Student: A phenylalanine sits just ahead of a helix lined with leucines and lysines in our target, a phosphatase from an Actinomycetes bacterium.

The target is: MRFKYRLQELAMKKLLLNSILPWHVIFDVDGVLTDGTFTYSANGKIYKVFGSHDSDALNILKDFCEISFVSADKRGFEISKKRVLDMGFDLQLADASDRLKLIRNLQSKSRIIFVADSFTDVSALQCADISAVPRNAHSQAKKVANIVLKANGGQGAVSEVSFLIMNTLRKKDIQNEQ

The starting minibinder is: SREEEIVKEGKRLLKEMTPREAIIELAKRFGKSEEDAKILADVGEKFIRARPEEEKVAVLLALVRLA

Folding the sequences together gives this model.
Amino acid sequence: MRFKYRLQELAMKKLLLNSILPWHVIFDVDGVLTDGTFTYSANGKIYKVFGSHDSDALNILKDFCEISFVSADKRGFEISKKRVLDMGFDLQLADASDRLKLIRNLQSKSRIIFVADSFTDVSALQCADISAVPRNAHSQAKKVANIVLKANGGQGAVSEVSFLIMNTLRKKDIQNEQ
Amino acid sequence: SREEEIVKEGKRLLKEMTPREAIIELAKRFGKSEEDAKILADVGEKFIRARPEEEKVAVLLALVRLA
């Protein structure tokens, strides 16, 4: 377990440092910013629970790469949009095929890190230049991802991946300033 | 250098076999157990799938760091 994660981490850092193109991180919401749960009533989805470190980590990460958010959850979209906007970012409604097209379109100008958790995202996870999934991600997503994070969605996964990226890219920026 | 040798051999093997086979062969040549070579291959093949040769080199160098 720890040996495999260390290998994934080292390989990811090598790719981050070796790129000429800038990096762009795309986060799914449900199962990444959340643990994938929500409260439900006769009126539909009422609440989602988000991680306490996410906003702070993302606001540092944005100095090193572009950040986007996607959700396929039409019924819970406004809940997720409110949280993402309050962190200072925009949320795009995008299903699995939309995500694949989005990644491919962006790859002409940037390298893509895709963070998701679902079996519906296997193709997008494979298409991205680097894919990461939380520890509690679906088994089919974990099988194809480049790195399986130690933290669960909504419980540190965003902070974990953000620090992997920015600690690496911070070193690159220091070297290039001279 | 040892890193340059590993990169050169890895590039050669990737032309002749699958990424998984190449990583296993390289790992065994540099002293890894069969079990460790399989773990390295499981991780490494996902990182070098459908990538430019320069990025394949980056993954192969990561293997060196674990040796």

How do they meet?

Tutor: The binder lays its third and fourth helices against that helix, with target Phe3 at one end of the site and target Leu15 toward the other. Every structure and binding outcome here is a computed prediction, not a measurement.

Student: Each step builds on the running best, initially the starting design. Weaker or stronger: the binder with R49E?

Tutor: Much weaker, by prediction, so it is dropped. Binder Arg49, in the third helix, only grazes target Gln126, yet with glutamate the binder has no reliable placement. Charge reversal may matter, but that faint contact doesn't explain the loss.

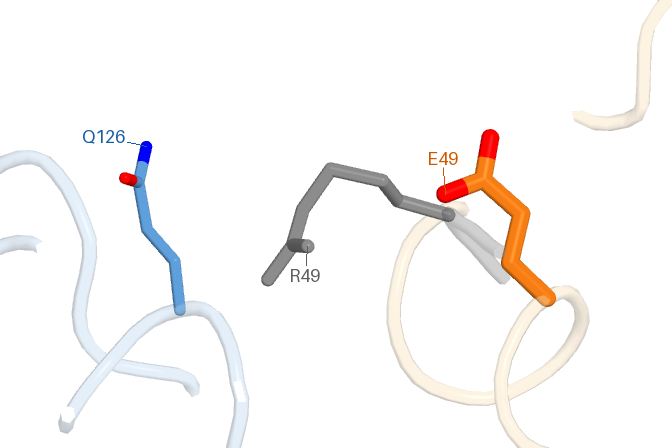
R49E is shown near target Gln126, with the old side chain gray, the new one orange and target residues blue. Each close-up shows one of several predicted models, with close polar atoms joined by dashes; only those that persist from model to model count as bonds in the text.

Student: Would F47T/L61Y be preferred over the running best?

Tutor: No, the running best is predicted to bind better. Binder Phe47, in the third helix, rests against target Gln8, Ala11, Met12, Leu15 and Asn146, while binder Leu61, in the fourth, has no steady partner. The variant's placement is uncertain. Little threonine probably cannot cover the ring's patch, though either swap could be responsible.

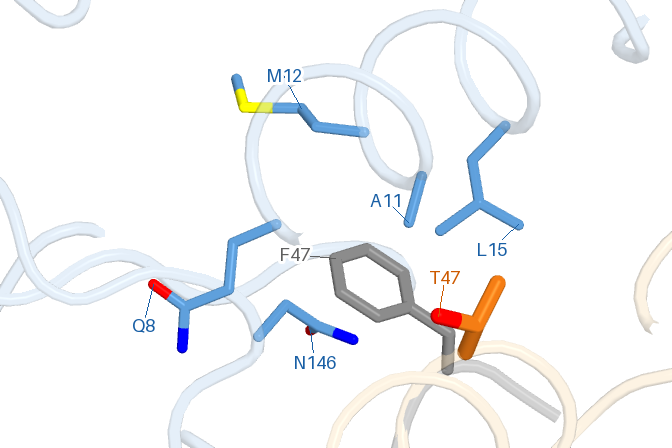
F47T is shown with target Gln8, Ala11, Met12, Leu15 and Asn146.

Student: Is F47Y/R65K a downgrade?

Tutor: Yes, a large predicted downgrade, with no dependable docking. Tyrosine adds a hydroxyl to the binder's closely surrounded ring, and lysine keeps the positive charge that binder Arg65, in the fourth helix, holds near target Lys14. The hydroxyl may fit poorly, but the swaps aren't separated.

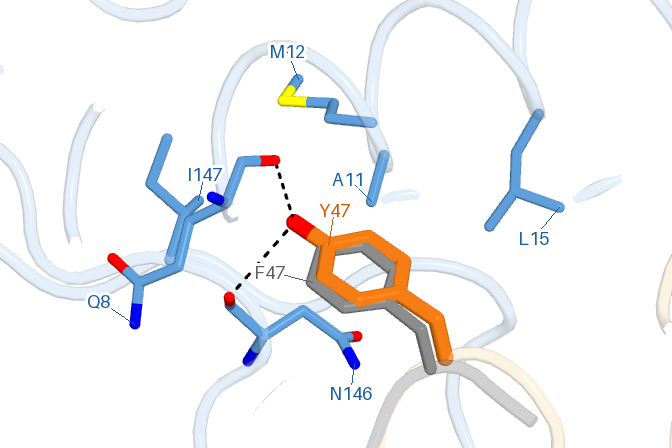
F47Y is shown with target Gln8, Ala11, Met12, Leu15, Asn146 and Ile147.

Student: Weaker or stronger with V43S/L66S?

Tutor: Far weaker in the prediction. Binder Val43, in the third helix, packs against target Lys4, Leu7 and Gln8, and binder Leu66, in the fourth, against target Leu7 and Leu10. With two small polar serines, no convincing arrangement emerges, perhaps because target Leu7 loses nonpolar cover.

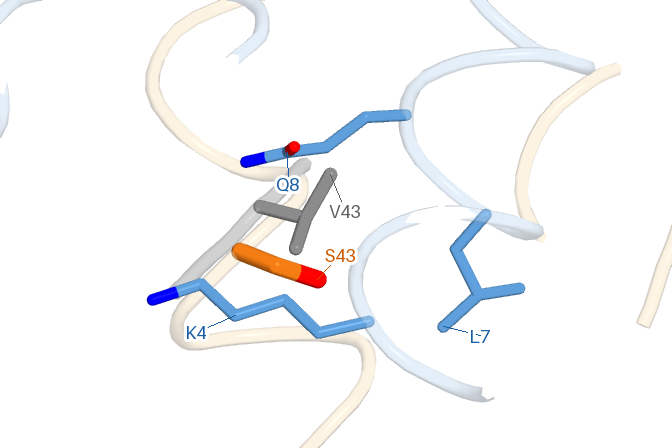
V43S is shown with target Lys4, Leu7 and Gln8.

Student: Would F47L/A62M be preferred?

Tutor: No, it is expected to bind far less well. Leucine gives up the broad ring of binder Phe47, and methionine adds bulk where binder Ala62, in the fourth helix, meets target Leu10 and Lys14. A gap or crowding could each account for the unsettled complex.

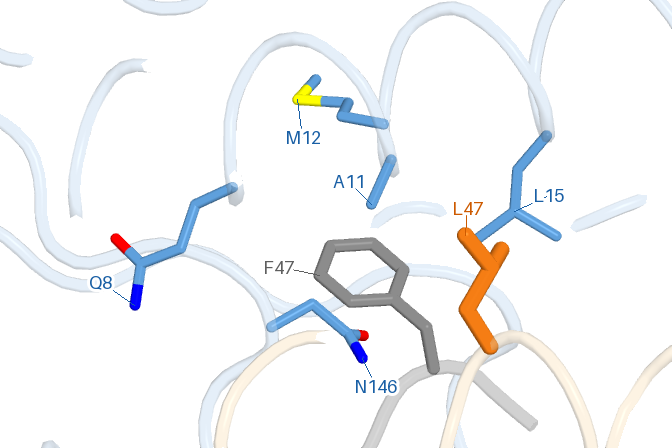
F47L is shown with target Gln8, Ala11, Met12, Leu15 and Asn146.

Student: Should I count I39T as a downgrade?

Tutor: No, essentially a lateral move in predicted binding, so the starting design stays. Binder Ile39, in the third helix, touches target Phe3, and threonine touches both that and target Lys4. Binder Arg51 also ceases to sit near the like-charged target Arg111. Threonine's similar branching may be enough at this edge of the site.

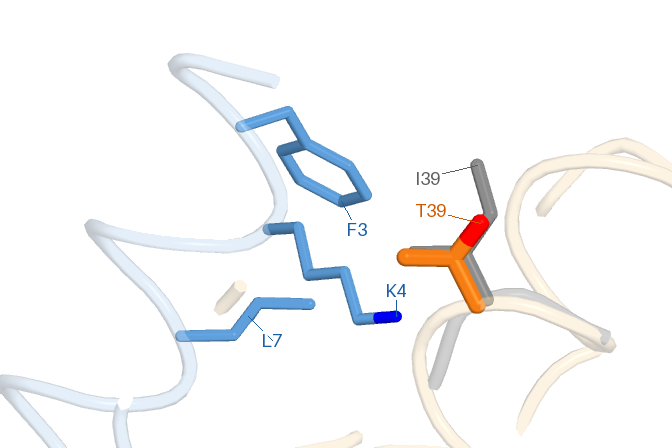
I39T is shown with target Phe3, Lys4 and Leu7.

Student: Weaker or stronger with V43S alone?

Tutor: Much weaker, as modelled. The valine's packing against target Lys4, Leu7 and Gln8 gives way to a binder with no trustworthy position. This swap therefore suffices for a loss like the double serine's, suggesting that the spot needs valine's nonpolar bulk.

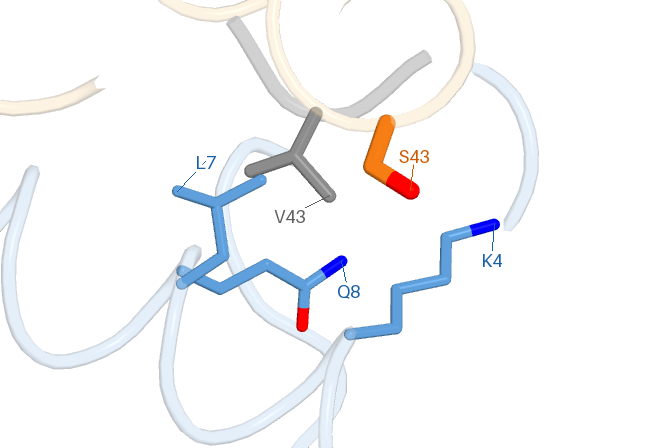
The single swap V43S is shown with target Lys4, Leu7 and Gln8.

Student: Would K46D be preferred?

Tutor: No, the prediction favors the running best. Binder Lys46, in the third helix, lies near the like charge of target Lys4, but it hydrogen-bonds to the backbone of target Lys143 and makes a backbone hydrogen bond with target Asn146. With aspartate, the binder sits differently and this residue has no steady contact. Lysine's reach seems worth the repulsion.

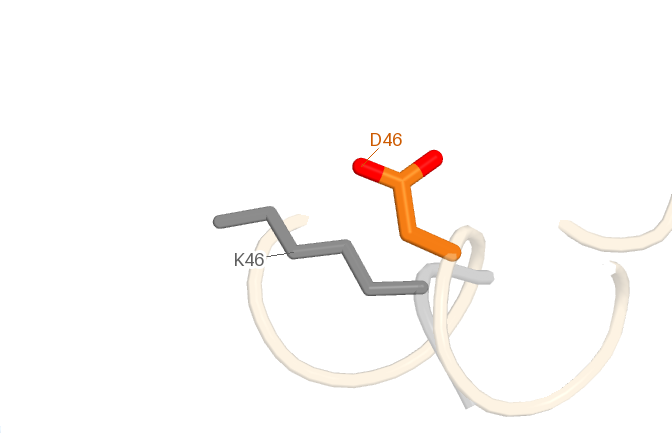
K46D is shown with the old binder laid onto the new pose and no target residue close enough to draw.

Student: Is L40F/R49N a downgrade?

Tutor: Yes, a computed downgrade. Binder Leu40, in the third helix, leans on target Leu7, and binder Arg49 brushes target Gln126. The variant cannot be placed with confidence. The ring might crowd the interface, or the arginine might be missed, and this pair cannot tell us which.

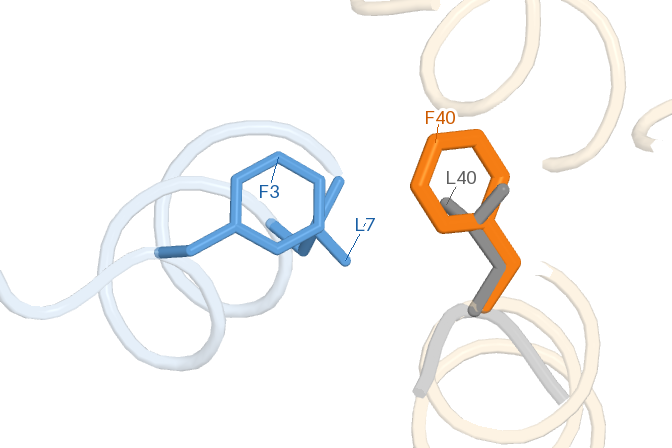
L40F is shown with target Phe3 and Leu7.

Student: Weaker or stronger with R65N/L66A?

Tutor: Far stronger by prediction, and it becomes the running best. Binder Arg65 sits near positive target Lys14, whereas the neutral asparagine has no steady contact. Alanine only skims target Leu7 and Leu10, where binder Leu66 packs. Less repulsion may help, and so may less bulk, but neither swap can take the credit alone.

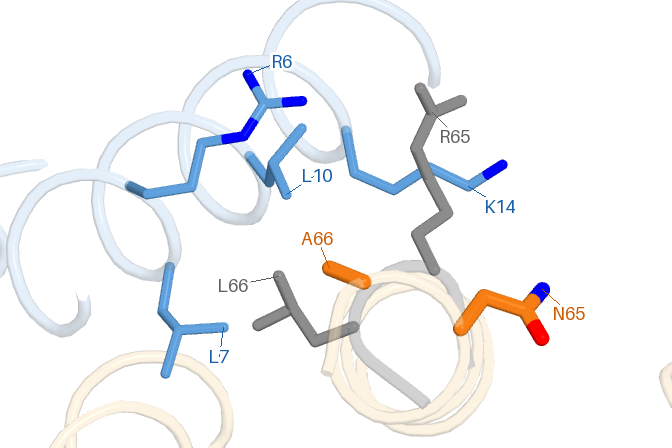
R65N/L66A is shown with target Arg6, Leu7, Leu10 and Lys14.

Student: Would L40I be preferred over that design?

Tutor: Yes, it is predicted to bind better, and it joins R65N/L66A in the running best. The binder's leucine touches target Leu7, while isoleucine reaches target Phe3 as well. Branching closer to the backbone apparently suits this greasy corner.

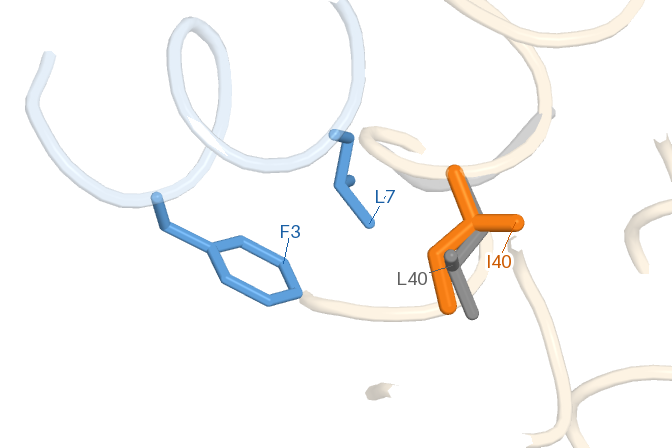
L40I is shown with target Phe3 and Leu7.

Student: Is V43I a downgrade?

Tutor: Yes, the prediction is worse, so valine stays. Isoleucine keeps the same neighbors, target Lys4, Leu7 and Gln8. However, binder Ile40 loses target Leu7, and binder Lys46 is no longer near target Lys4. The extra carbon may nudge the helix out of a snug fit.

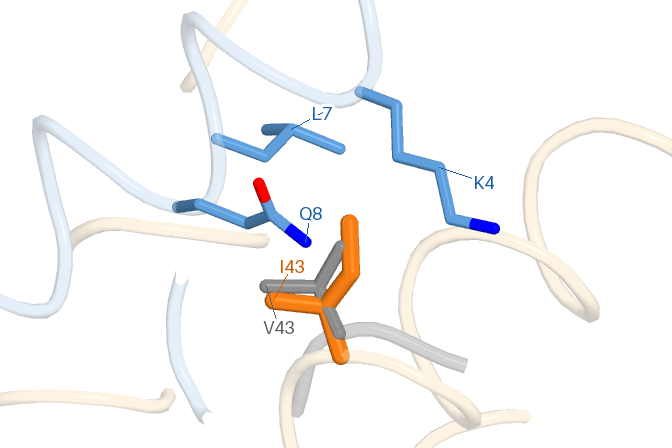
V43I is shown with target Lys4, Leu7 and Gln8.

Student: Weaker or stronger with R51E?

Tutor: Much weaker, as computed. Binder Arg51, in the loop between the third and fourth helices, packs on target Leu15 and hydrogen-bonds to the backbone of target Asp129, close to positive target Arg111. Glutamate keeps the packing and forms a salt bridge with that arginine, but loses the hydrogen bond and brings negative charge near the aspartate. That repulsion, or the cost of partly burying an acid, may outweigh the bridge.

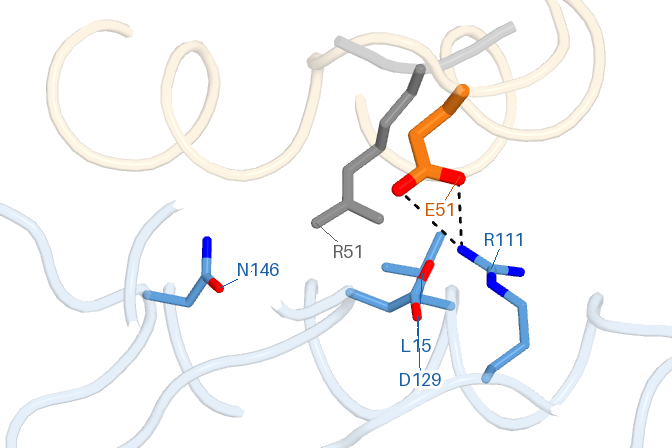
R51E is shown with target Leu15, Arg111, Asp129 and Asn146.

Student: Would F47I be preferred?

Tutor: No, its expected binding is far worse. Isoleucine holds target Ala11 and Leu15 but loses target Gln8, Met12 and Asn146. Binder Ala62 picks up target Leu10, while binder Ala58 lets go of target Lys14. This swap stands alone, and it suggests that the patch needs the ring's breadth as well as its greasiness.

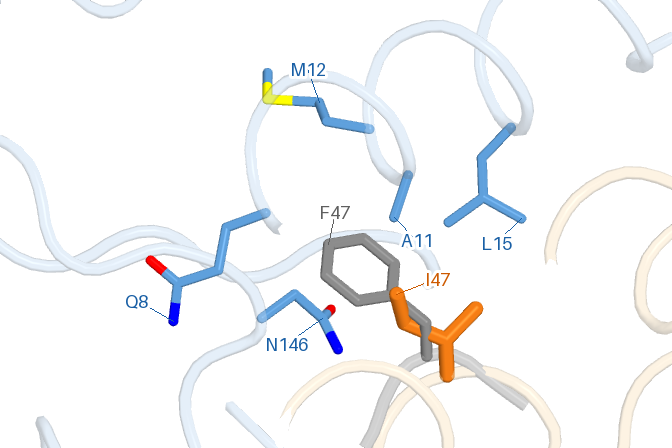
F47I is shown with target Gln8, Ala11, Met12, Leu15 and Asn146.

Student: Is A58D a downgrade?

Tutor: No, it is predicted to bind about equally well, and it isn't kept. Binder Ala58, in the fourth helix, touches target Lys14. Aspartate keeps that contact and hydrogen-bonds to target Asn18, while binder Phe47 gains target Ile147. The new bond may merely replace ones made with water.

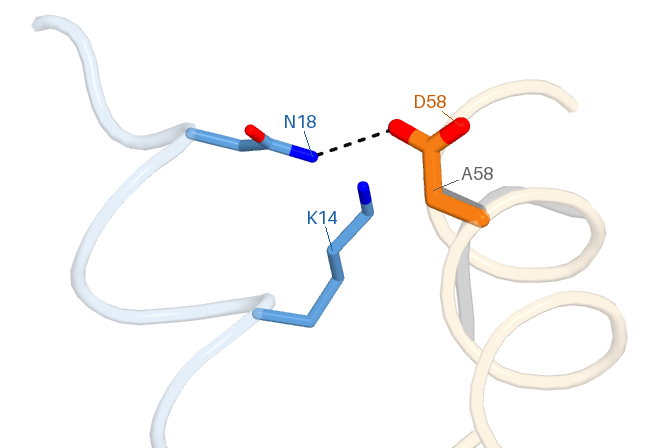
A58D is shown with target Lys14 and Asn18.

Student: Weaker or stronger with V43E?

Tutor: Far weaker, according to the prediction. Like valine, glutamate packs against target Lys4, Leu7 and Gln8, and it adds a hydrogen bond to the glutamine. But binder Lys46 moves away from target Lys4 and loses its bond to the backbone of target Lys143. A long, charged side chain seems ill suited to this tight spot.

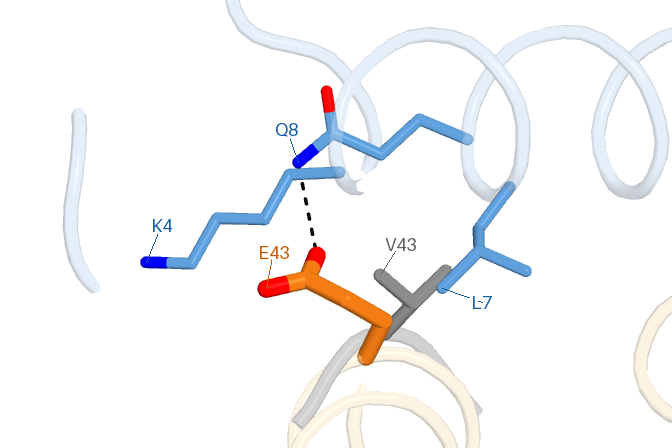
V43E is shown with target Lys4, Leu7 and Gln8.

Student: Would R51F be preferred?

Tutor: Yes, it is predicted to bind better and becomes the running best. Phenylalanine packs on target Lys14 and Leu15, giving up the arginine's bond to target Asp129 and its repulsion with target Arg111. Binder Ala50 gains packing on target Leu15 and a backbone hydrogen bond with target Arg111, and binder Ala66 gains a backbone hydrogen bond with target Arg6. Meanwhile, binder Ile40 loses target Phe3, and binder Phe47 and Glu55 lose target Leu15. An uncharged ring seems to suit this surface, though the wider rearrangement may contribute.

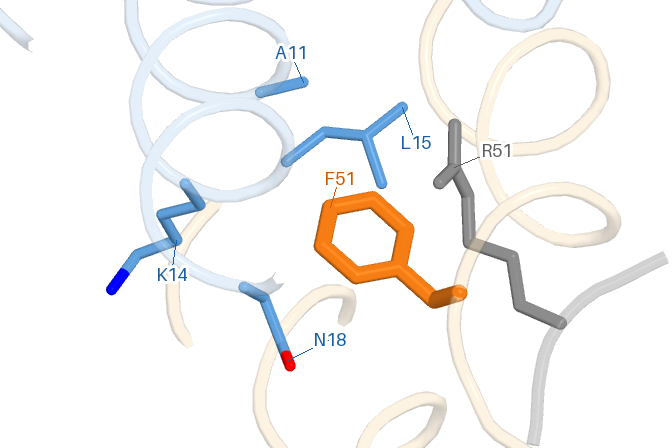
R51F is shown with target Ala11, Lys14, Leu15 and Asn18, the old binder laid onto the new pose.

Student: Which design is best overall?

Tutor: The one carrying L40I/R51F/R65N/L66A. It is predicted to bind far better than the start, with a confidently modelled interface.

Its sequence is: SREEEIVKEGKRLLKEMTPREAIIELAKRFGKSEEDAKIIADVGEKFIRAFPEEEKVAVLLALVNAA

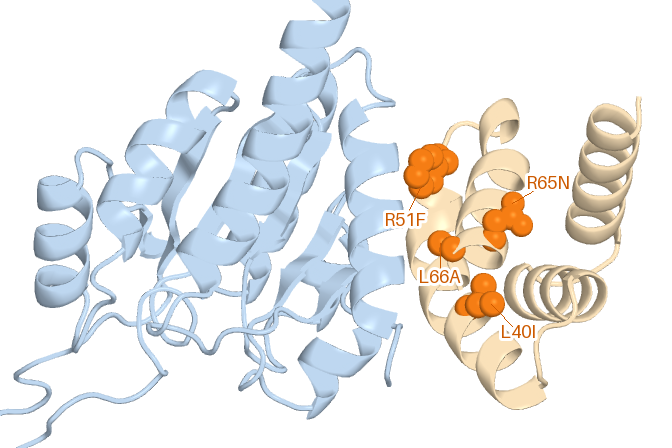
The final complex is shown with the target pale blue, the binder pale orange and the side chains that differ from the start as orange spheres.

Student: So what does this target want from a binder?

Tutor: The predictions favor closely fitted nonpolar side chains along its helix. On the binder, that means Val43 against target Lys4, Leu7 and Gln8, Phe47 over target Gln8, Ala11, Met12 and Asn146, and Phe51 on target Lys14 and Leu15. Binder Lys46 supplies hydrogen bonds to target Lys143 and Asn146, and binder Arg49 ends up bonded to the backbone of target Gln126.

They also favor isoleucine at binder position 40, although its direct contacts fade in the final design, and neutral Asn65 paired with small Ala66. Binder positions 39 and 58 tolerate threonine and aspartate respectively. They disfavor resizing binder Val43, replacing binder Phe47, and putting acids at binder positions 43, 46, 49 or 51, even where a new hydrogen bond or salt bridge forms.